Interviewer: This site on Rpo7, a subunit of archaeal RNA polymerase, mixes greasy strand surfaces with charged and polar side chains. How does a binder cover the first kind without stranding the second?

Designer: It needs nonpolar groups that fit the surface closely, and partners for any polar groups it buries. Our candidate is a largely helical minibinder of 63 residues. Nothing here has been made or assayed, so every structure and binding effect is a prediction.

Interviewer: The target sequence is: MYKVVTKEDTIRIPAEYMRKGQSLDQHIDRLSMSAFEGRFDDQNRFILVTNNHKTIGRGRIIHGDGAIYQRVQFDAVLFCMDDYEVVEGAVSEINEFGAFVRIGPMEALLHKSQIMEDTVEANIGKGMIEGRKTGKQIGVGSFVRARIVSLSPDTSDPRRSKIGLTSKQPGLGCPEWKRIDKNNEGSD

The starting binder is: MKRRRRDSYDDSDYYSIYSIEEAIKLLKFLSKIFRKRPGSKKAKDIREALSFFSRQLVYLLER

In silico complex, binder last:
Amino acid sequence: MYKVVTKEDTIRIPAEYMRKGQSLDQHIDRLSMSAFEGRFDDQNRFILVTNNHKTIGRGRIIHGDGAIYQRVQFDAVLFCMDDYEVVEGAVSEINEFGAFVRIGPMEALLHKSQIMEDTVEANIGKGMIEGRKTGKQIGVGSFVRARIVSLSPDTSDPRRSKIGLTSKQPGLGCPEWKRIDKNNEGSD
Amino acid sequence: MKRRRRDSYDDSDYYSIYSIEEAIKLLKFLSKIFRKRPGSKKAKDIREALSFFSRQLVYLLER
């Protein structure tokens, strides 16, 4: 889920970046955004955006490194994911494996075996998956609520993190499925 | 702090994660950045977050 925090961290600036007579203050926003945005923080929380960057103290040069180390304070919007957390998003793609769902800045897989308590048939040309017994449908643009059942963060490229979802549990899935459940109920 | 287990949710449980004050705080922060960086490749992520908090706020205001 999203959070706003104030953070302190250190950026490494290669000395050659500063050779052209440029001051660090002219570039602190761009350098901080480049260093932190779209990455996990030290607690494996995804940094969506940062703002209000301020230097803290003087930059330090480490002998033999050829870089300036500068502490910065900034505000950040984080996107946090935990195992078994309920999330929501829209389906961006349907393929033979299931539905890709955009969960905040991330993309997750709702595997066809995890969509519903029903046998499903995919129609990739229509961008739809349908339950054979229930008639429940999910397709591109569908809004879905799902639980994270597997989470493998990729620290080198956080957007390639492997996120597995399920919507088979009570209260999950597409909102319109609740009406279908009521209509099918009670015939036994 | 958690009052319910994550294995059982309905719409009211999900949309009550944030207070009105928290949702407004996040909307203000994101809107400020969105105006500052129109057309950036992060604009899509910011719009998604704004859309999320707009839905949260509508639910909270409608009870």

What does K42Y do, in the loop between the binder's second and third helices?

Designer: Predicted binding is improved. Lys42 only rests against the target's Glu37. Tyr42 keeps that contact, lies against Gly38, Leu48 and Arg159, and hydrogen-bonds to the backbone of Glu37 and Gly38. A ring with a polar tip plausibly suits this mixed surface, although the binder also shifts, gaining and losing contacts elsewhere. This mutant becomes the working design.

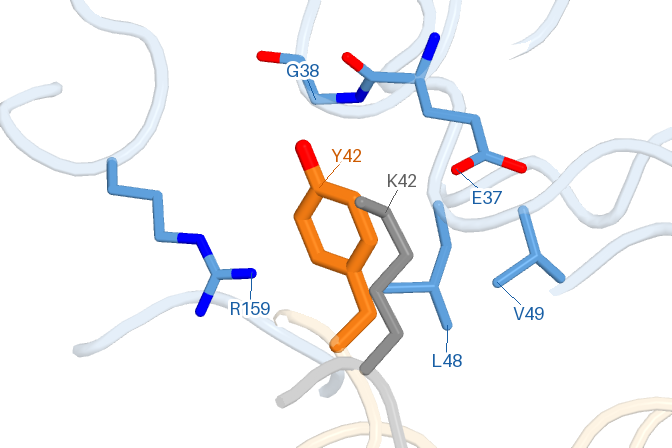
K42Y beside target residues Glu37, Gly38, Leu48 and Arg159, with the old side chain gray, the new one orange and the target blue. Each close-up shows one of several predicted models, with close polar atoms joined by dashes; the text counts only contacts that most of the models share.

Interviewer: What about L30Y, in the second helix?

Designer: It comes out far behind in the prediction. Leu30 sits against the target's Val77, and tyrosine reaches further, to Tyr2 and Leu48 as well. However, the binder's Leu26 loses Val77, and its Arg37 loses a hydrogen bond to the target's Asn51. The larger ring may disturb its neighbors' fit, so Leu30 stays.

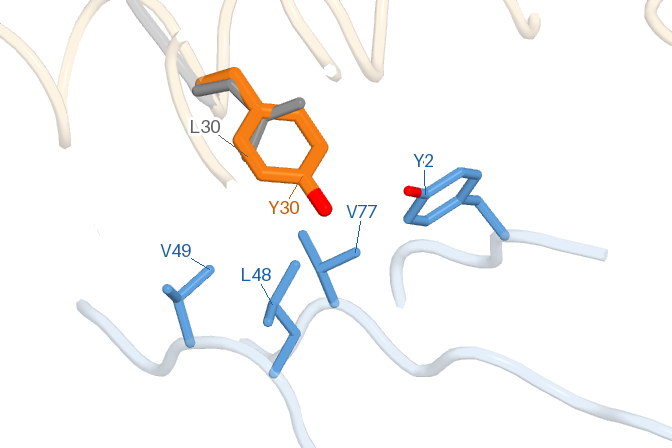
L30Y with target residues Tyr2, Leu48, Val49 and Val77.

Interviewer: And D10E, in the first helix?

Designer: Predicted binding is essentially unchanged. Neither acid makes a lasting contact with the target, so the extra length seems to have nothing to act on. The mutation is not kept.

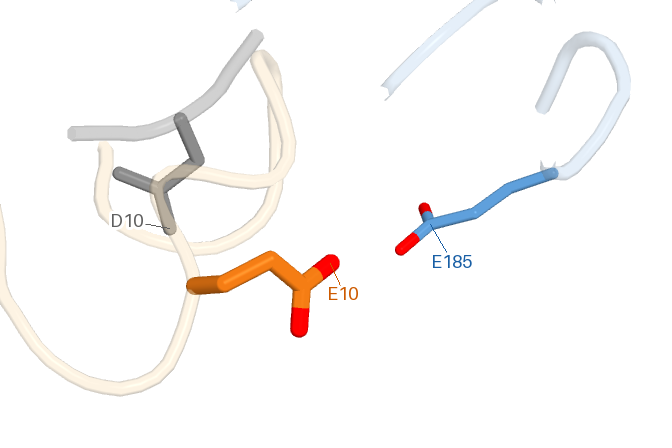
D10E and the target's Glu185, with the old binder overlaid on the new pose.

Interviewer: How does Q56S fare, in the third helix?

Designer: Predicted binding is reduced. Gln56 grazes the target's Glu88 and Phe143, while the shorter serine makes no regular contact. Even that light touch may help, or serine's weaker preference for helices may be the cost. Gln56 remains.

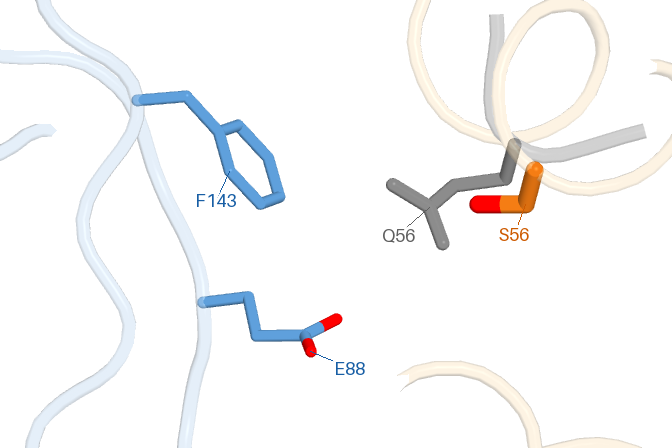
Q56S near target residues Glu88 and Phe143.

Interviewer: Back in the first helix, what happens with Y9D?

Designer: The prediction stays about level. Tyr9 touches the target in the starting design but has no stable contact in the working design, and aspartate merely brushes the target's Lys182. Opposite charges meeting so loosely probably add little, and the working design stands.

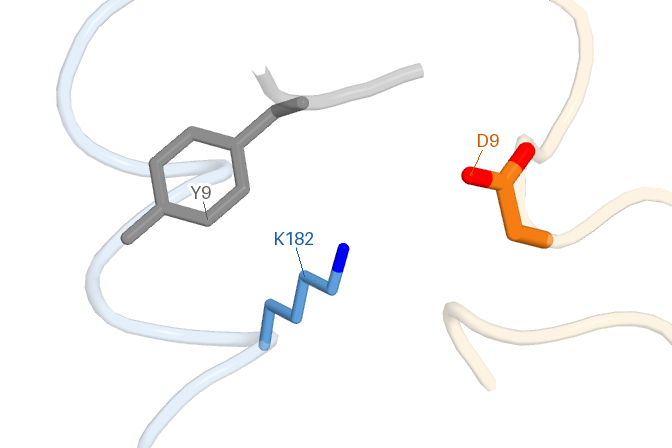
Y9D and the target's Lys182, with the old binder overlaid on the new pose.

Interviewer: F29Y adds a hydroxyl to a ring in the second helix. What follows?

Designer: It is predicted to destabilize the complex severely. Phe29 nestles among the target's Val4, Asn51, Asp75, Ala76 and Val77. Tyrosine holds on to just the valines, the binder moves, and its Lys25 and Leu26 both leave Val4. I infer a close fit with little room for an added group. Phe29 is retained.

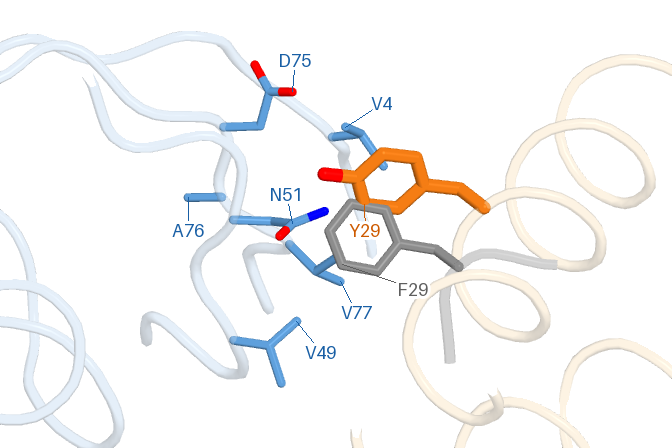
F29Y among target residues Val4, Asn51, Asp75, Ala76 and Val77.

Interviewer: What of F52I, in the third helix?

Designer: This mutant comes out behind in the prediction. Phe52 lies against the target's Glu88 and Phe143, and isoleucine keeps hold of neither. Being hydrophobic is apparently insufficient without the ring's reach and flat face. It is set aside.

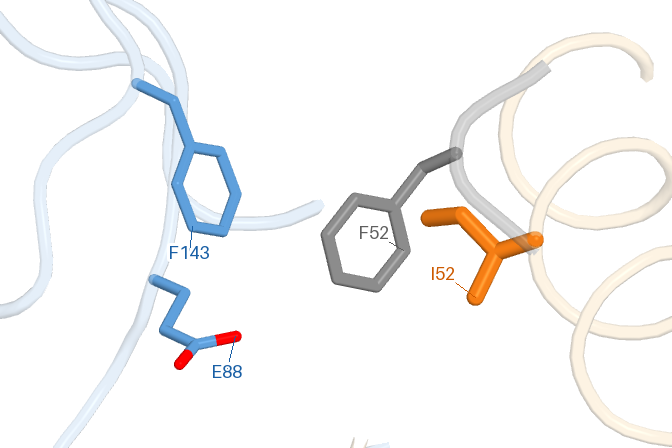
F52I beside target residues Glu88 and Phe143.

Interviewer: And Y18S, in the loop before the second helix?

Designer: Predicted binding is sharply reduced. Tyr18 covers the target's Met1 and Tyr2 and hydrogen-bonds to the backbone of Tyr2. Serine does none of this despite its own hydroxyl. The binder repositions, and its Glu48 loses a salt bridge to the target's Arg102. Tyr18 looks like an anchor at the start of the target chain, and it stays.

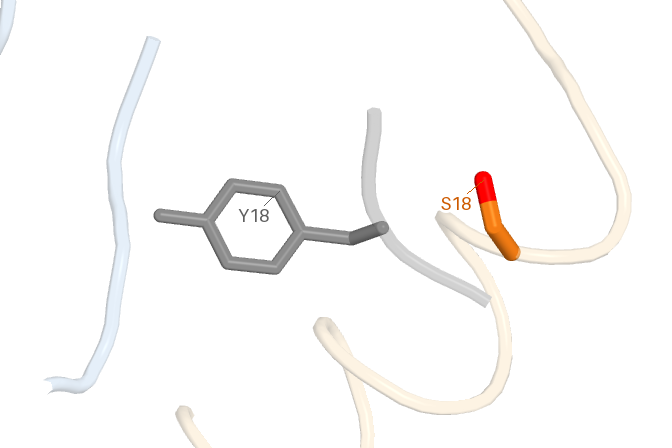
Y18S, with the old binder overlaid on the new pose and no target residue near enough to draw.

Interviewer: Y14S makes the same exchange nearby. What is the result?

Designer: Predicted binding hardly changes. Tyr14 leans on the target's Pro175, and serine gives that up at no evident cost. The contact is probably peripheral, so a tyrosine's worth depends on where it sits. The working design is left as it is.

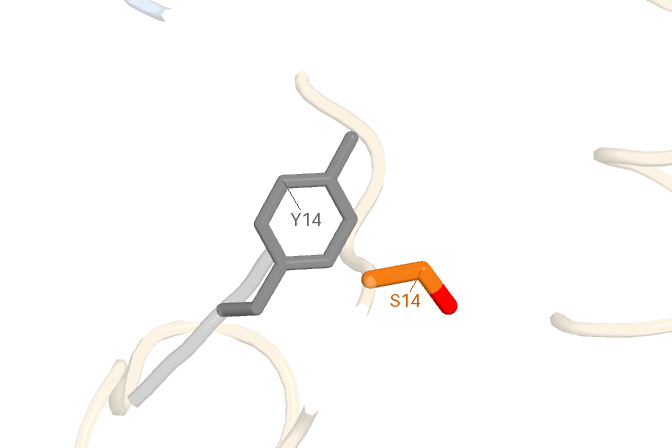
Y14S, with the old binder overlaid on the new pose and no target residue within drawing range.

Interviewer: What does F52N do?

Designer: It falls far behind in the prediction. Like isoleucine, asparagine loses the target's Glu88 and Phe143. Here the binder also shifts, pulling its Phe53 off the target's Tyr2 and its Tyr42 off Leu48. A small polar group offers neither reach nor a greasy surface, which may explain the heavier penalty. It is dropped.

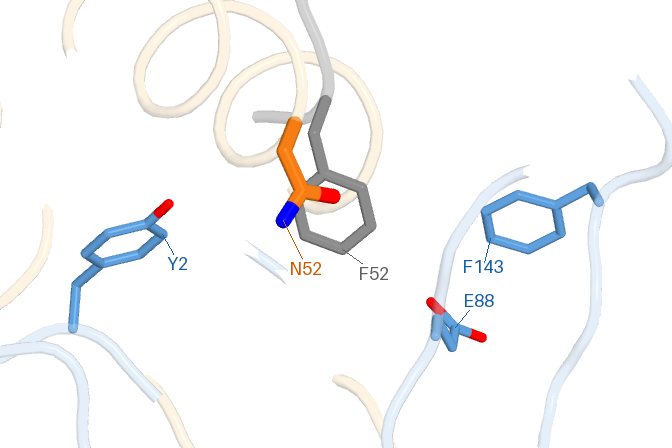
F52N with target residues Tyr2, Glu88 and Phe143.

Interviewer: How about E22L, in the second helix?

Designer: The mutation is predicted to destabilize the complex. Glu22 skims the target's Met1, and leucine skims Met1 and Tyr2. Those faint contacts do not explain the loss. Glu22 is kept.

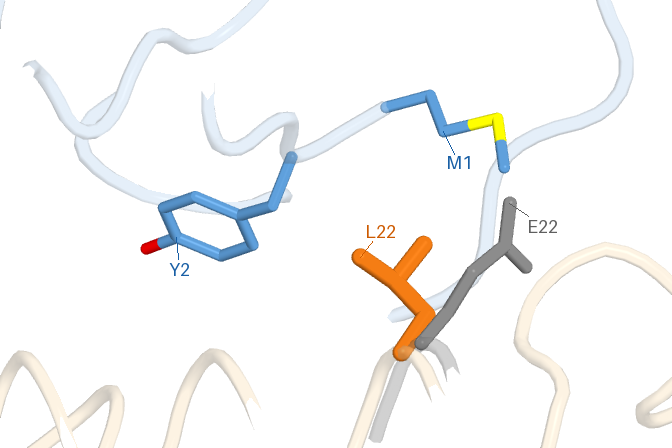
E22L near target residues Met1 and Tyr2.

Interviewer: And F29W?

Designer: Predicted binding is greatly reduced. Tryptophan keeps the target's Asn51, Asp75 and Val77 and reaches Val49, but gives up Val4 and Ala76. The binder's Lys36 also loses its hydrogen bond to Asn51, and Leu26 comes off Val77. The wider ring seems unable to sit as phenylalanine does, so it is not adopted.

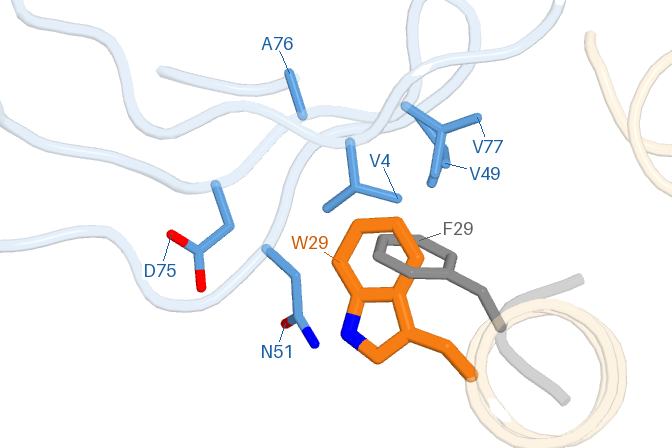
F29W among target residues Val4, Val49, Asn51, Asp75, Ala76 and Val77.

Interviewer: What happens with Y15D, in the loop after the first helix?

Designer: It comes out roughly even in the prediction. Tyr15 rests on the target's Arg145 and forms a backbone hydrogen bond with it. Aspartate could in principle pair with arginine, but it makes no persistent contact. This attachment appears dispensable, though the swap gains nothing and is not carried forward.

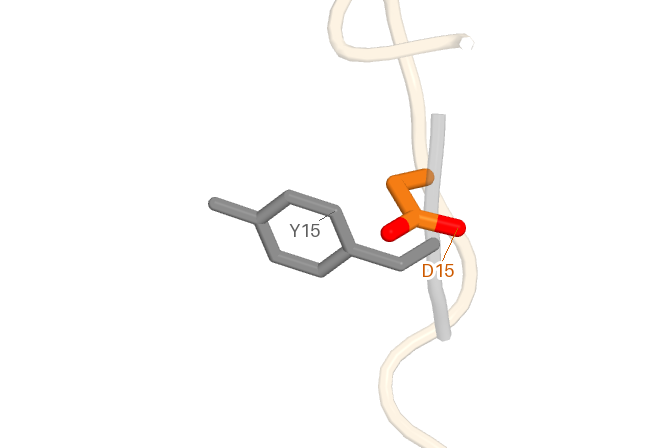
Y15D, with the old binder overlaid on the new pose and no target residue close enough to show.

Interviewer: What about F29L?

Designer: The predicted complex is strongly destabilized. Of phenylalanine's partners on the target, leucine retains only Val4. The binder slides, and its Lys25, Leu26 and Lys36 all lose contacts. With smaller and larger replacements both costly, the site seems to select for phenylalanine's particular shape, and Phe29 remains.

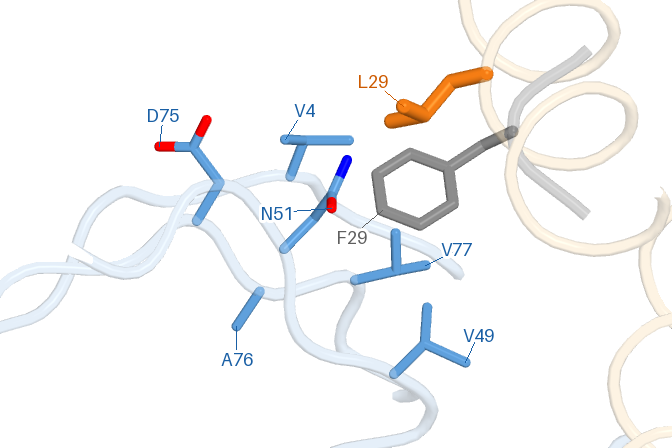
F29L with target residues Val4, Asn51, Asp75, Ala76 and Val77.

Interviewer: How does D45S fare, in the third helix?

Designer: Predicted binding is reduced. Asp45 touches the target's Leu48 and forms salt bridges with Arg102 and Arg159. Serine trades these for a hydrogen bond to the backbone of Gly104. The binder's Lys44 now sits near the like-charged Arg102, and Tyr42 loses the target's Glu37. A neutral hydroxyl is probably a poor substitute for a carboxylate between arginines, so Asp45 stays.

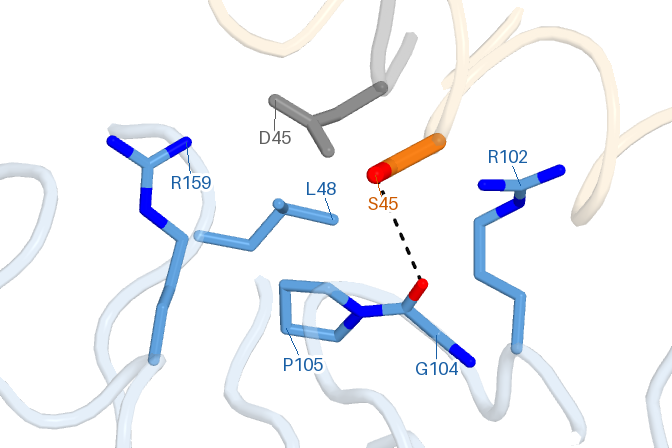
D45S with target residues Leu48, Arg102, Gly104 and Arg159.

Interviewer: And L30V?

Designer: This mutant lands well behind in the prediction, a large loss. Valine only just reaches the target's Val77, which leucine contacts properly. The binder shifts, and its Tyr18 leaves the target's Met1 and Tyr2. Valine may be too short, and it is less comfortable in a helix. Taken with the tyrosine result, this suggests leucine's size suits the space, and it is retained.

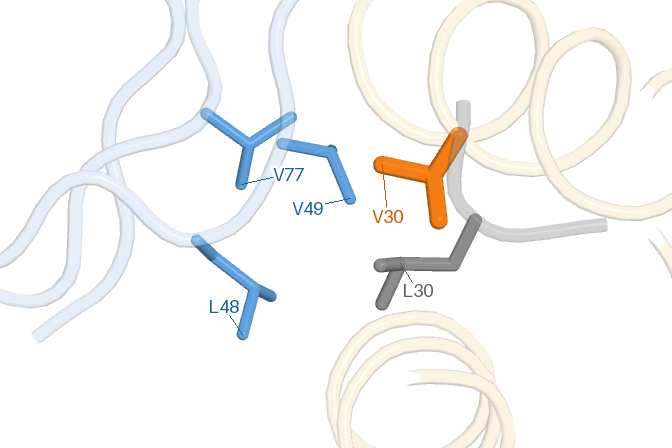
L30V near target residues Leu48, Val49 and Val77.

Interviewer: What does F52Y do?

Designer: It comes out ahead in the prediction. Tyr52 stays against the target's Phe143 and turns the simple contact with Glu88 into a hydrogen bond. It apparently preserves the ring that isoleucine and asparagine lack while giving the carboxylate a partner. The same added hydroxyl is costly at position 29, so the surroundings seem to decide its value. This becomes the working design.

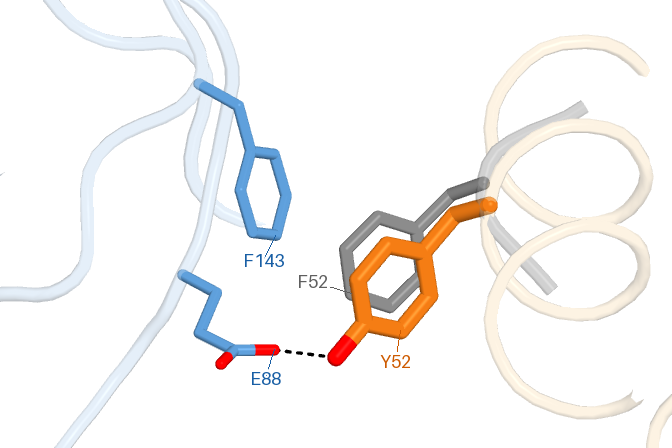
F52Y beside target residues Glu88 and Phe143.

Interviewer: Which design is best overall?

Designer: K42Y+F52Y, which is far ahead of the start in the prediction and has a confidently modelled interface. Its sequence is: MKRRRRDSYDDSDYYSIYSIEEAIKLLKFLSKIFRKRPGSKYAKDIREALSYFSRQLVYLLER

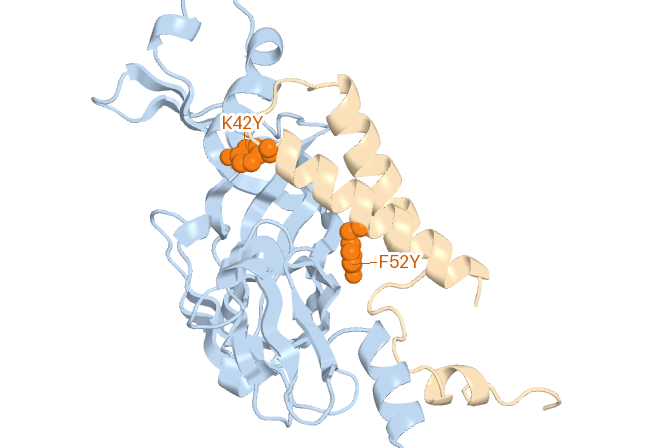
The whole final complex, with the target pale blue, the binder pale orange and the side chains of K42Y+F52Y as orange spheres.

Interviewer: So what does this target want from a binder?

Designer: The predictions favor a closely fitted hydrophobic center: the binder's Phe29 against the target's Val4, Ala76 and Val77, with Leu30 also on Val77. Around it they favor tyrosines that combine ring contact with hydrogen bonding: Tyr18 at the target's Met1 and Tyr2, Tyr42 at Glu37 and Gly38, and Tyr52 at Glu88 and Phe143. They also favor an acid at binder position 45, facing the target's Arg102 and Arg159.

They disfavor resizing the binder's residues 29 and 30, removing the rings at 18 and 52, or putting serine in place of Asp45 or Gln56. Leucine at 22 is also disfavored, for unclear reasons. Positions 9, 10, 14 and 15 tolerate the substitutions tried, with no predicted gain.